Target, a helix-hairpin-helix domain-containing protein from Methylobacteriaceae: MTPLAESPPLNADRSETQQASDNSGPAAVSVVDLNTASVAELNGLKGGGMIGRAIAQRRPYASVDQLLSKRVLSRSTYERIKNQVTVR

Starting binder, a nanobody (VHH): EVQLVESGGGLVQPGGSLRLSCTASGMTFNNYIMGWYRQAPGNQRELAATITRYGNTAYADSVKGRFTISRDKNTVYLQMNSLKPEDTAVYYCHLAELGRYRRSRDYWGQGTQVTVSS

Here is the predicted structure of the unmutated complex.
């Protein structure tokens, strides 16, 4: 009935500037918005390679699966990155 | 200071039409995306339609073919046709300032109620 407490450890692996917004698990730290992220941020998606320009050129998106329906990514690349991205 | 002023909501019968408008003022930037989100009672807010400053659009599957987003300068419109009871929600205008960095800023209207009921 009472849910188990969740207390993930503080993640100290930060870029140049510490961000105040992320103390969740690793996936939540990396969730990237398809409509507003920089090309550099999109190129950093794990398993994606240099996909940032292709994504930015086909904006906007109303859902993550539009990366497939708009033929922006191959299915294999989409499957590797789909959990790292969102549409807010 | 950016402000978003919405209008056009109301009560309509199923199958009817409404047109929402949203005017942005106070912008000091050129690169942005605008759109309409909606939130029905008890549900999470969802993106319905979005449009870039260049006029490219995307739609949620639930509204595709029935809703049309368009823009004229700083004003964005949502033409809603063939309305269904499940379209009943508060509709929010949204503007995201796109940055050259990882940072974006979001601005939201106060919301306008759309009710589709017999």
């Amino acid at each position: 009935m009472t849910p188990l407490a969740e207390s993930p450890p503080l993640n100290a692996d930060r870029s140049e500037t510490q961000q105040a917004s992320d103390n969740s698990g690793p996936a939540a730290v990396s969730v990237v918005d398809l409509n507003t992220a920089s090309v550099a941020e999109l190129n950093g998606l794990k398993g994606g390679g240099m996909i940032g320009r292709a994504i930015a050129q086909r904006r906007p998106y109303a859902s993550v699966d539009q990366l497939l329906s708009k033929r922006v990514l191959s299915r294999s690349t989409y499957e590797r990155i789909k959990n790292q991205v969102t549409v807010r | 200071e950016v402000q978003l002023v919405e209008s056009g909501g109301g009560l309509v019968q199923p199958g009817g039409s409404l047109r929402l408008s949203c005017t942005a003022s106070g912008m000091t930037f050129n690169n942005y995306i605008m759109g309409w989100y909606r939130q029905a009672p008890g549900n999470q807010r969802e993106l319905a339609a979005t449009i870039t400053r260049y006029g490219n659009t995307a739609y949620a599957d639930s509204v595709k073919g029935r809703f049309t987003i368009s823009r004229d300068k700083n004003t964005v419109y949502l033409q809603m046709n063939s309305l269904k009871p499940e379209d009943t929600a508060v509709y929010y205008c949204h503007l995201a300032e796109l940055g050259r960095y990882r940072r974006s800023r979001d601005y939201w209207g106060q919301g306008t109620q759309v009710t589709v009921s017999s």

The site is made largely of target loops, at Asn35 to Ser38, Arg59 to Ala62, and Val87 and Arg88, with helical residues such as Gln66 alongside. The starting binder covers the Pro60 loop with CDR2 and rests CDR3 on Thr36, while its framework and Asp106 meet the target's C-terminal end. Numbering is sequential along each chain and follows no antibody scheme. All structures here are predictions, and the binding outcomes are computed from them, not measured. Each design is compared with the incumbent, the best design so far.

The first design changes threonine 52 to serine and alanine 58 to serine, both in CDR2. Modelled in complex with the target, it is seemingly a much weaker binder. In the incumbent, Thr52 packs against the target's Arg59 and Pro60, and Ala58 against Pro60, Tyr61 and Ala62. The variant has no reliable pose. Removing a methyl group at 52 and adding a hydroxyl at 58 may both spoil this nonpolar contact.

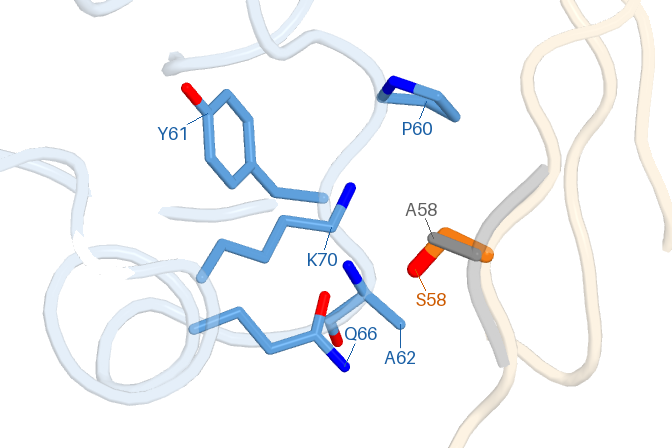
Alanine 58 to serine, laid onto the earlier pose near target Pro60, Tyr61 and Ala62, with the old side chain gray, the new one orange and the target blue. Only one of the repeated predictions is pictured each time, with dashes for its possible hydrogen bonds; the discussion ignores those that don't recur across predictions.

With threonine 52 to leucine and alanine 58 to glycine, the binder's predicted hold on the target is far weaker. The model again cannot place it with confidence. Leucine may be too bulky beside the target's Pro60, and glycine gives up the methyl group that lies against that loop, but the effects cannot be separated.

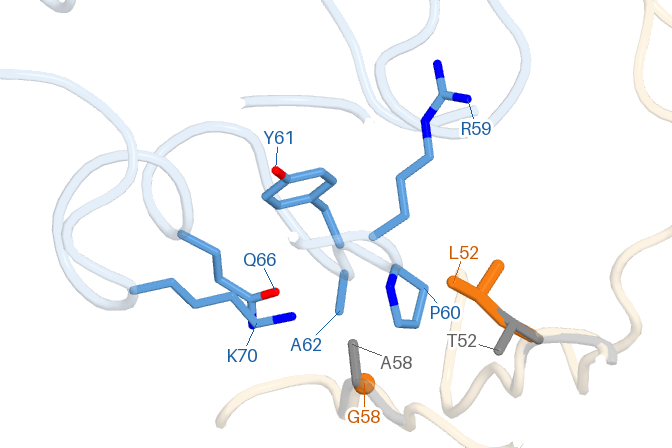
Threonine 52 to leucine and alanine 58 to glycine, laid onto the earlier pose by target Arg59 to Ala62.

After asparagine 56 to aspartate in CDR2, the binder is expected to lose affinity relative to the incumbent. Asn56 only brushes the target's Arg59 and Pro60. An acid near an arginine looks reasonable, yet no dependable pose emerges, and the contacts do not explain the loss.

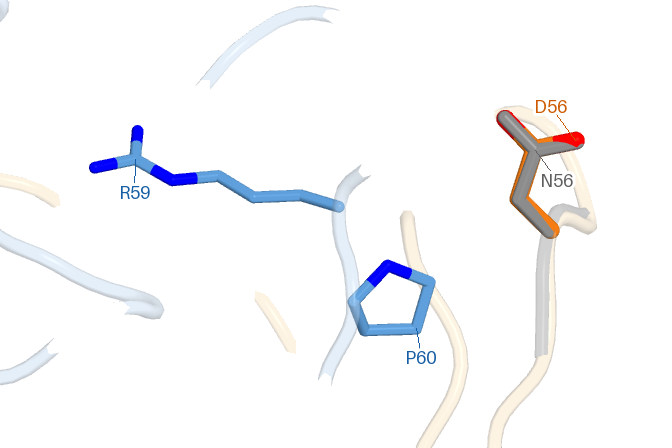
Asparagine 56 to aspartate, laid onto the earlier pose beside target Arg59 and Pro60.

The design carrying arginine 102 to serine and aspartate 106 to phenylalanine, both in CDR3, is seemingly a weaker binder when modelled. Arg102 only grazes the target's Ser38 and Glu41, whereas Asp106 forms a salt bridge with Arg88 that phenylalanine cannot make. That is a plausible cause, although the pose is uncertain and the mutations come together.

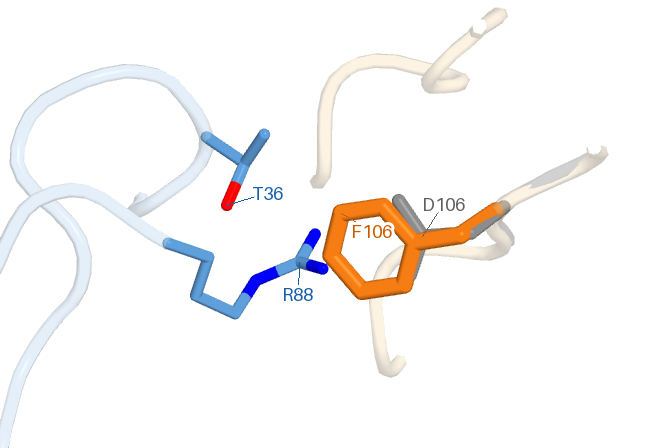
Aspartate 106 to phenylalanine, laid onto the earlier pose near target Thr36 and Arg88.

When tyrosine 59 to phenylalanine in CDR2 accompanies aspartate 106 to phenylalanine, the computed hold is weaker, and the pose is unresolved. The binder's Tyr59 has a backbone hydrogen bond to the target's Gln66, which need not depend on its hydroxyl. Suspicion therefore falls on the acid missing opposite Arg88, a feature shared with the previous design.

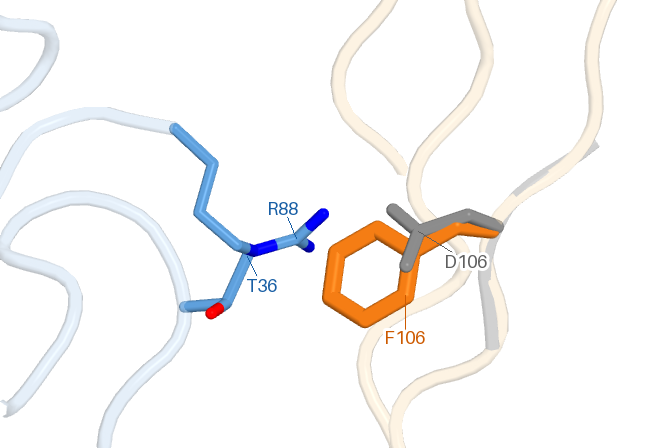
Aspartate 106 to phenylalanine, superposed on the earlier pose with target Thr36 and Arg88.

After aspartate 106 to glutamate alone, the prediction is a large loss in affinity. Glutamate keeps the charge that pairs with the target's Arg88 but carries it one methylene further out, and no trustworthy pose results. This suggests that the position needs aspartate's reach as well as its charge.

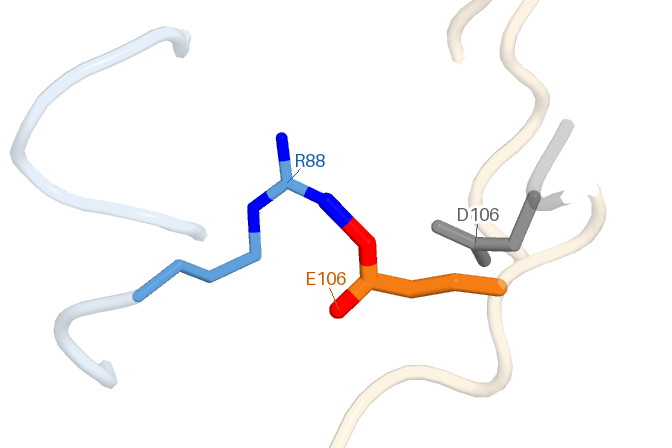
Aspartate 106 to glutamate, with target Arg88.

The design with threonine 50 to isoleucine and tyrosine 59 to arginine, both in CDR2, models as a stronger binder. Thr50 packs only against the target's Pro60, and the larger, nonpolar Ile50 reaches Asn35 too. The binder's new Arg59 gives up the hydrogen bond to Gln66 and just skims that residue and Ala62. The pose shifts, bringing the binder's Arg100 near the like-charged target Arg53. Broader packing may outweigh these costs, but neither mutation can be credited alone. Both are carried forward in the new incumbent.

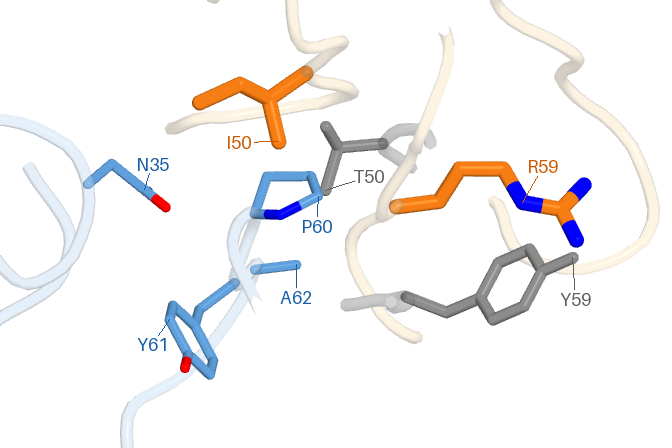
Threonine 50 to isoleucine and tyrosine 59 to arginine, with target Asn35, Pro60, Tyr61 and Ala62.

In the arginine 102 to glycine design, the predicted hold is essentially unchanged. Arg102 has no consistent target contact, and glycine only grazes Thr36. As the pose moves, the binder's Arg100 leaves the target's Arg53, but its Asp61 approaches the target's Asp65, perhaps trading one repulsion for another. The incumbent stays.

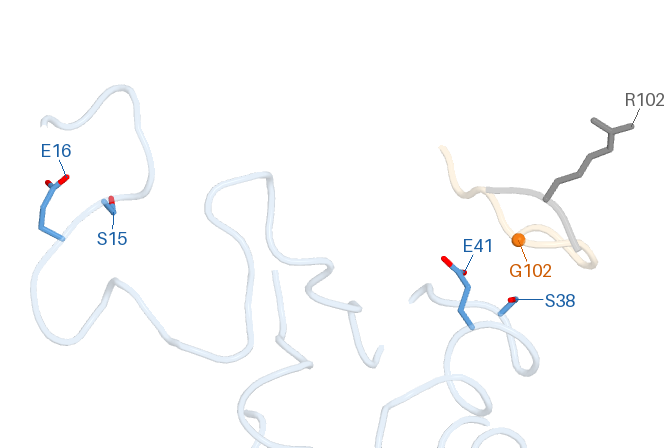
Arginine 102 to glycine, with target Ser15, Glu16, Ser38 and Glu41.

After alanine 96 to lysine in CDR3, affinity is expected to fall sharply. Ala96 lightly touches the target's Thr36, and the variant cannot be placed reliably. There is probably too little room here for a long, charged side chain.

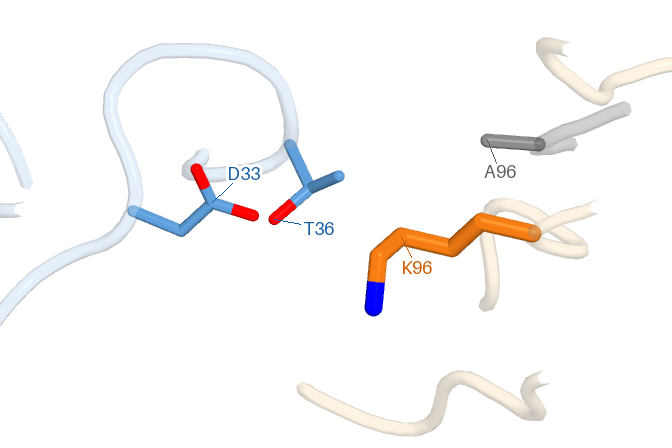
Alanine 96 to lysine, with target Asp33 and Thr36.

Asparagine 56 to aspartate, now made alongside Ile50 and Arg59, gives a seemingly stronger binder in the model. Like the asparagine, Asp56 only brushes the target's Arg59 and Pro60. The new contacts are in CDR3, where a shift in pose lets Arg100 hydrogen-bond backbone to backbone with the target's Val39 and lets Arg103 form a salt bridge with Glu41. The benefit appears indirect and dependent on background, since the same mutation set the starting design back. Asp56 joins the incumbent.

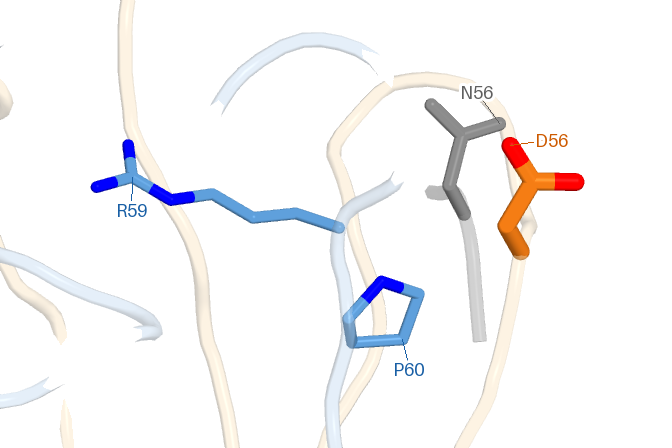
Asparagine 56 to aspartate, with target Arg59 and Pro60.

With isoleucine 50 to proline, the modelled hold is weaker. Proline keeps contact with the target's Pro60 but no longer reaches Asn35. In the altered pose, the binder's Ile33 packs against Asn35 and its Arg59 gains a backbone hydrogen bond to Gln66. However, Ala58 loses the target's Ala62, Ala96 loses Thr36, Arg100 loses its bond to Val39, and the binder's Asp61 nears the target's Asp65. Proline, shorter and lacking a backbone NH, probably disturbs both the packing and the strand it sits in.

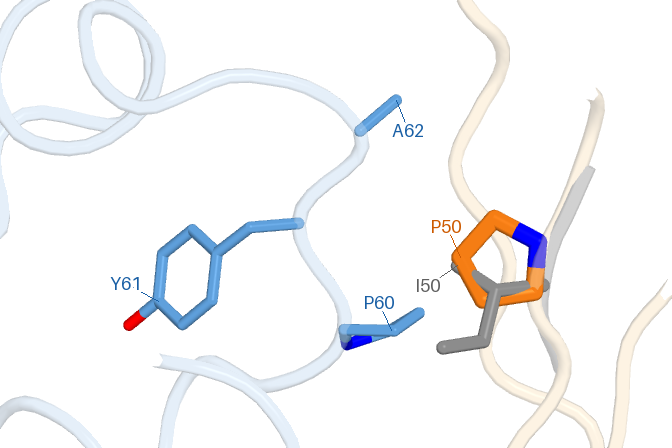
Isoleucine 50 to proline, with the old binder laid onto the new pose by target Pro60, Tyr61 and Ala62.

After histidine 94 to tryptophan and tyrosine 101 to methionine in CDR3, a loss in affinity is predicted. Trp94 packs against the target's Thr36, which histidine only grazes, but Met101 lacks the backbone hydrogen bond that Tyr101 makes to Ser38. The pose shifts, and framework Tyr37 gains a hydrogen bond to the target's Arg88 backbone while Leu47 gains packing on Ala62. Meanwhile Ala96 comes off Thr36, and Arg100 loses its backbone bonds to Val39 and Ala40. The gains apparently do not make up for unseating CDR3.

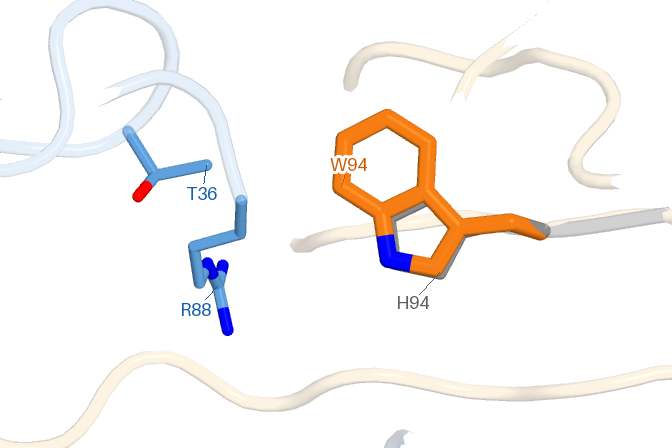
Histidine 94 to tryptophan, with the old binder laid onto the new pose by target Thr36 and Arg88.

The design combining isoleucine 33 to valine in CDR1 with arginine 102 to tyrosine is seemingly a far weaker binder as modelled. Val33 keeps light contact with the target's Asn35 and Thr36 but loses isoleucine's slight touch on Pro60. Tyr102 grazes Ser38 just as arginine does. Such small differences do not account for so large a drop.

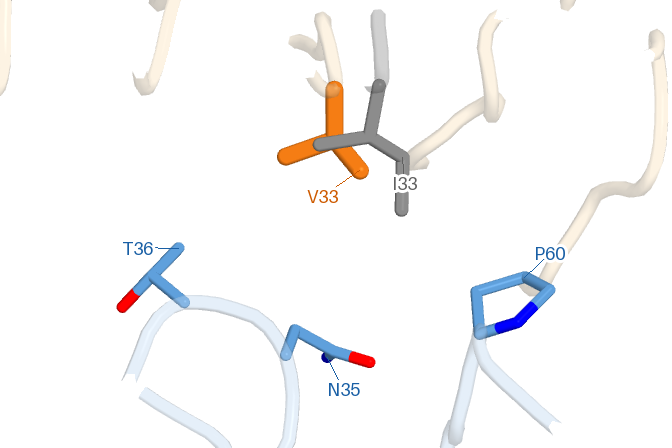
Isoleucine 33 to valine, with target Asn35, Thr36 and Pro60.

In the threonine 57 to tryptophan design, the predicted hold is stronger. Despite its size, the new CDR2 side chain only skims the target's Pro60, as threonine does. Elsewhere, the binder's Leu47 gains packing on Val87, and Thr52 loses its packing on the target's Arg59. Tryptophan may subtly change how the binder sits, though the contacts give no clear reason. This design becomes the incumbent.

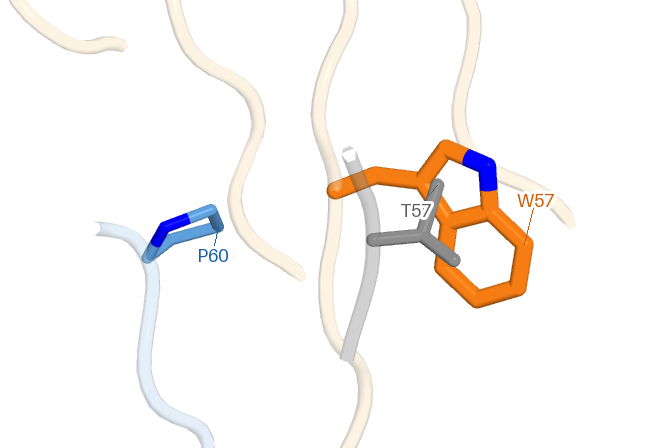
Threonine 57 to tryptophan, with target Pro60.

After asparagine 30 to aspartate in CDR1, the binder is expected to show lower affinity. Neither residue makes lasting contact with the target, so the interface offers no explanation. An effect on loop shape or overall charge is possible.

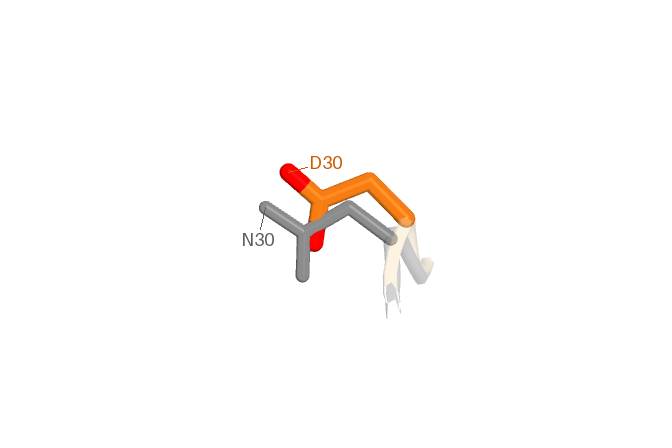
Asparagine 30 to aspartate, with no target residue close enough to draw.

Phenylalanine 29 to tyrosine in CDR1, together with isoleucine 50 to proline, models as a much weaker binder. Phe29 has no regular target contact, while Ile50 packs against the target's Asn35 and Pro60. No credible pose is found. Proline is the likelier cause given its earlier result, but the tyrosine may contribute.

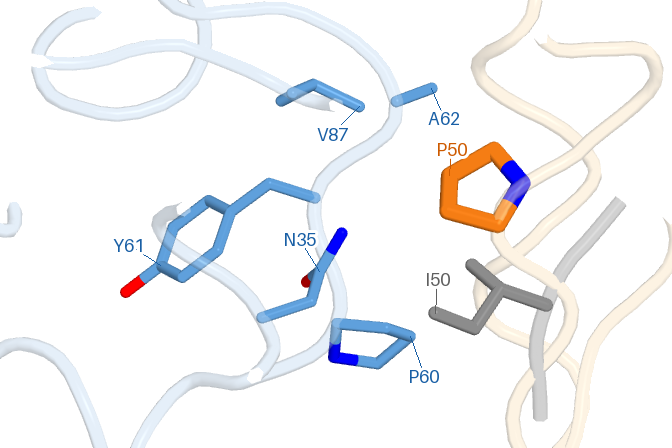
Isoleucine 50 to proline, laid onto the earlier pose near target Asn35, Pro60 and Tyr61.

With arginine 59 to tyrosine, which restores the binder's starting residue, the computed hold is weaker. Arginine only grazes the target's Ala62, whereas tyrosine recovers the backbone hydrogen bond to Gln66. The binder's Ile33 and Leu47 also gain packing, on Asn35 and Ala62 respectively. Yet Ala96 loses the target's Thr36, and Arg100 loses its backbone bonds to Val39 and Ala40. In this background, arginine seems to help by favoring an arrangement that keeps CDR3 engaged.

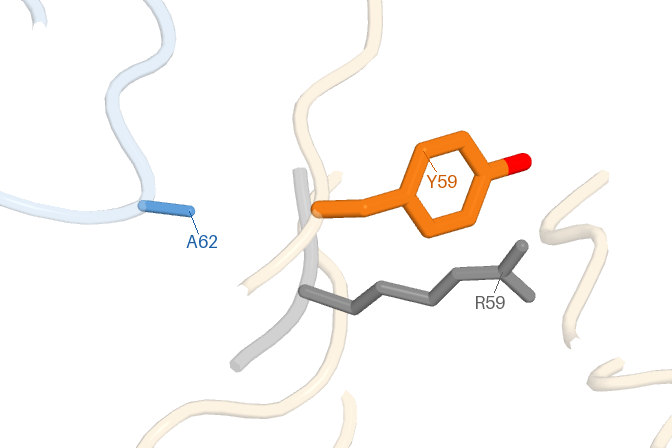
Arginine 59 to tyrosine, with target Ala62.

After threonine 52 to asparagine, a steep loss in affinity is predicted. Thr52 packs against the target's Pro60, and the variant has no settled pose. Asparagine is more polar and lacks threonine's methyl-bearing branch. Together with the serine and leucine designs, this suggests that a compact, beta-branched side chain fits best.

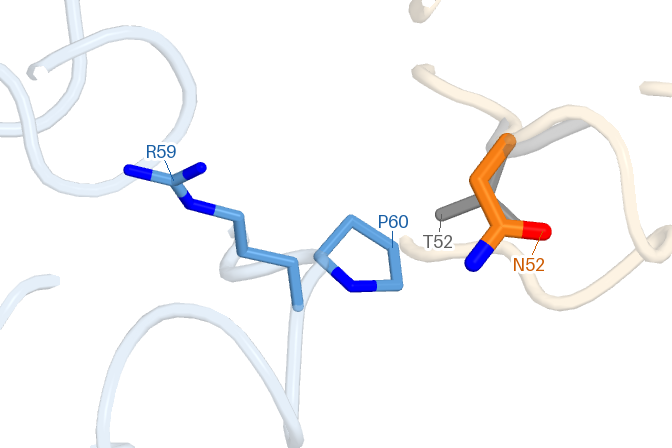
Threonine 52 to asparagine, laid onto the earlier pose by target Arg59 and Pro60.

The isoleucine 50 to proline design, made this time with Trp57 present, is seemingly a far weaker binder in the model. Ile50 spans the target's Asn35 and Pro60, and with proline the binder cannot be placed dependably. Proline is thus enough for a large predicted loss without any change at position 29, again probably through poorer packing and a strained backbone.

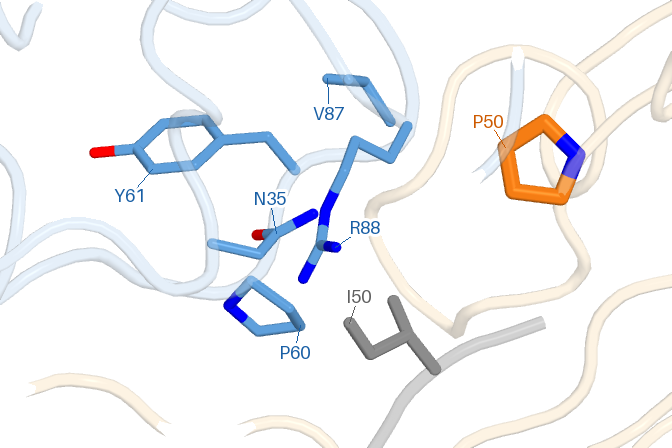
Isoleucine 50 to proline, laid onto the earlier pose among target Asn35, Pro60, Tyr61, Val87 and Arg88.

The best design overall carries threonine 50 to isoleucine, asparagine 56 to aspartate, threonine 57 to tryptophan and tyrosine 59 to arginine, all in CDR2. It is predicted to bind far better than the starting nanobody, with moderate confidence in the modelled interface.

Final binder: EVQLVESGGGLVQPGGSLRLSCTASGMTFNNYIMGWYRQAPGNQRELAAIITRYGDWARADSVKGRFTISRDKNTVYLQMNSLKPEDTAVYYCHLAELGRYRRSRDYWGQGTQVTVSS

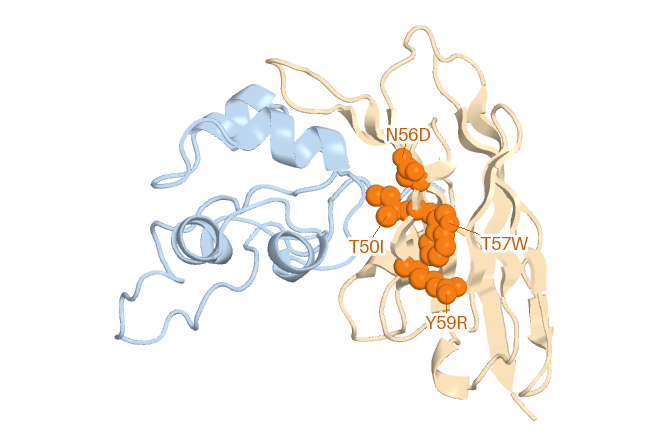
The whole final complex, with the target pale blue, the binder pale orange and the side chains that differ from the start as orange spheres.

Against this target, the predictions favor close, mostly nonpolar packing around its Pro60 loop: isoleucine at binder position 50 to reach Asn35 as well, threonine at 52 and a small alanine at 58. At the target's C-terminal end, they favor the short acid Asp106 opposite Arg88, with framework Tyr37 and Leu47 against Arg88 and Val87. In CDR3, the small Ala96 joins Leu98 and Ser104 on the target's Thr36, the Arg100 backbone bonds to Val39 and Ala40, and the basic Arg103 pairs with Glu41. The binder's Asp56, Trp57 and Arg59 appear to help indirectly, and Asp56 is favored only once Ile50 and Arg59 are present.

The predictions argue against proline at binder position 50, departures from threonine at 52, a long charged residue at 96, replacement of Asp106 even by glutamate, and an acid at 30. They also disfavor gaining contacts near the target's Ala62 and Gln66 when the price is lifting CDR3 off Thr36, Val39 and Ala40.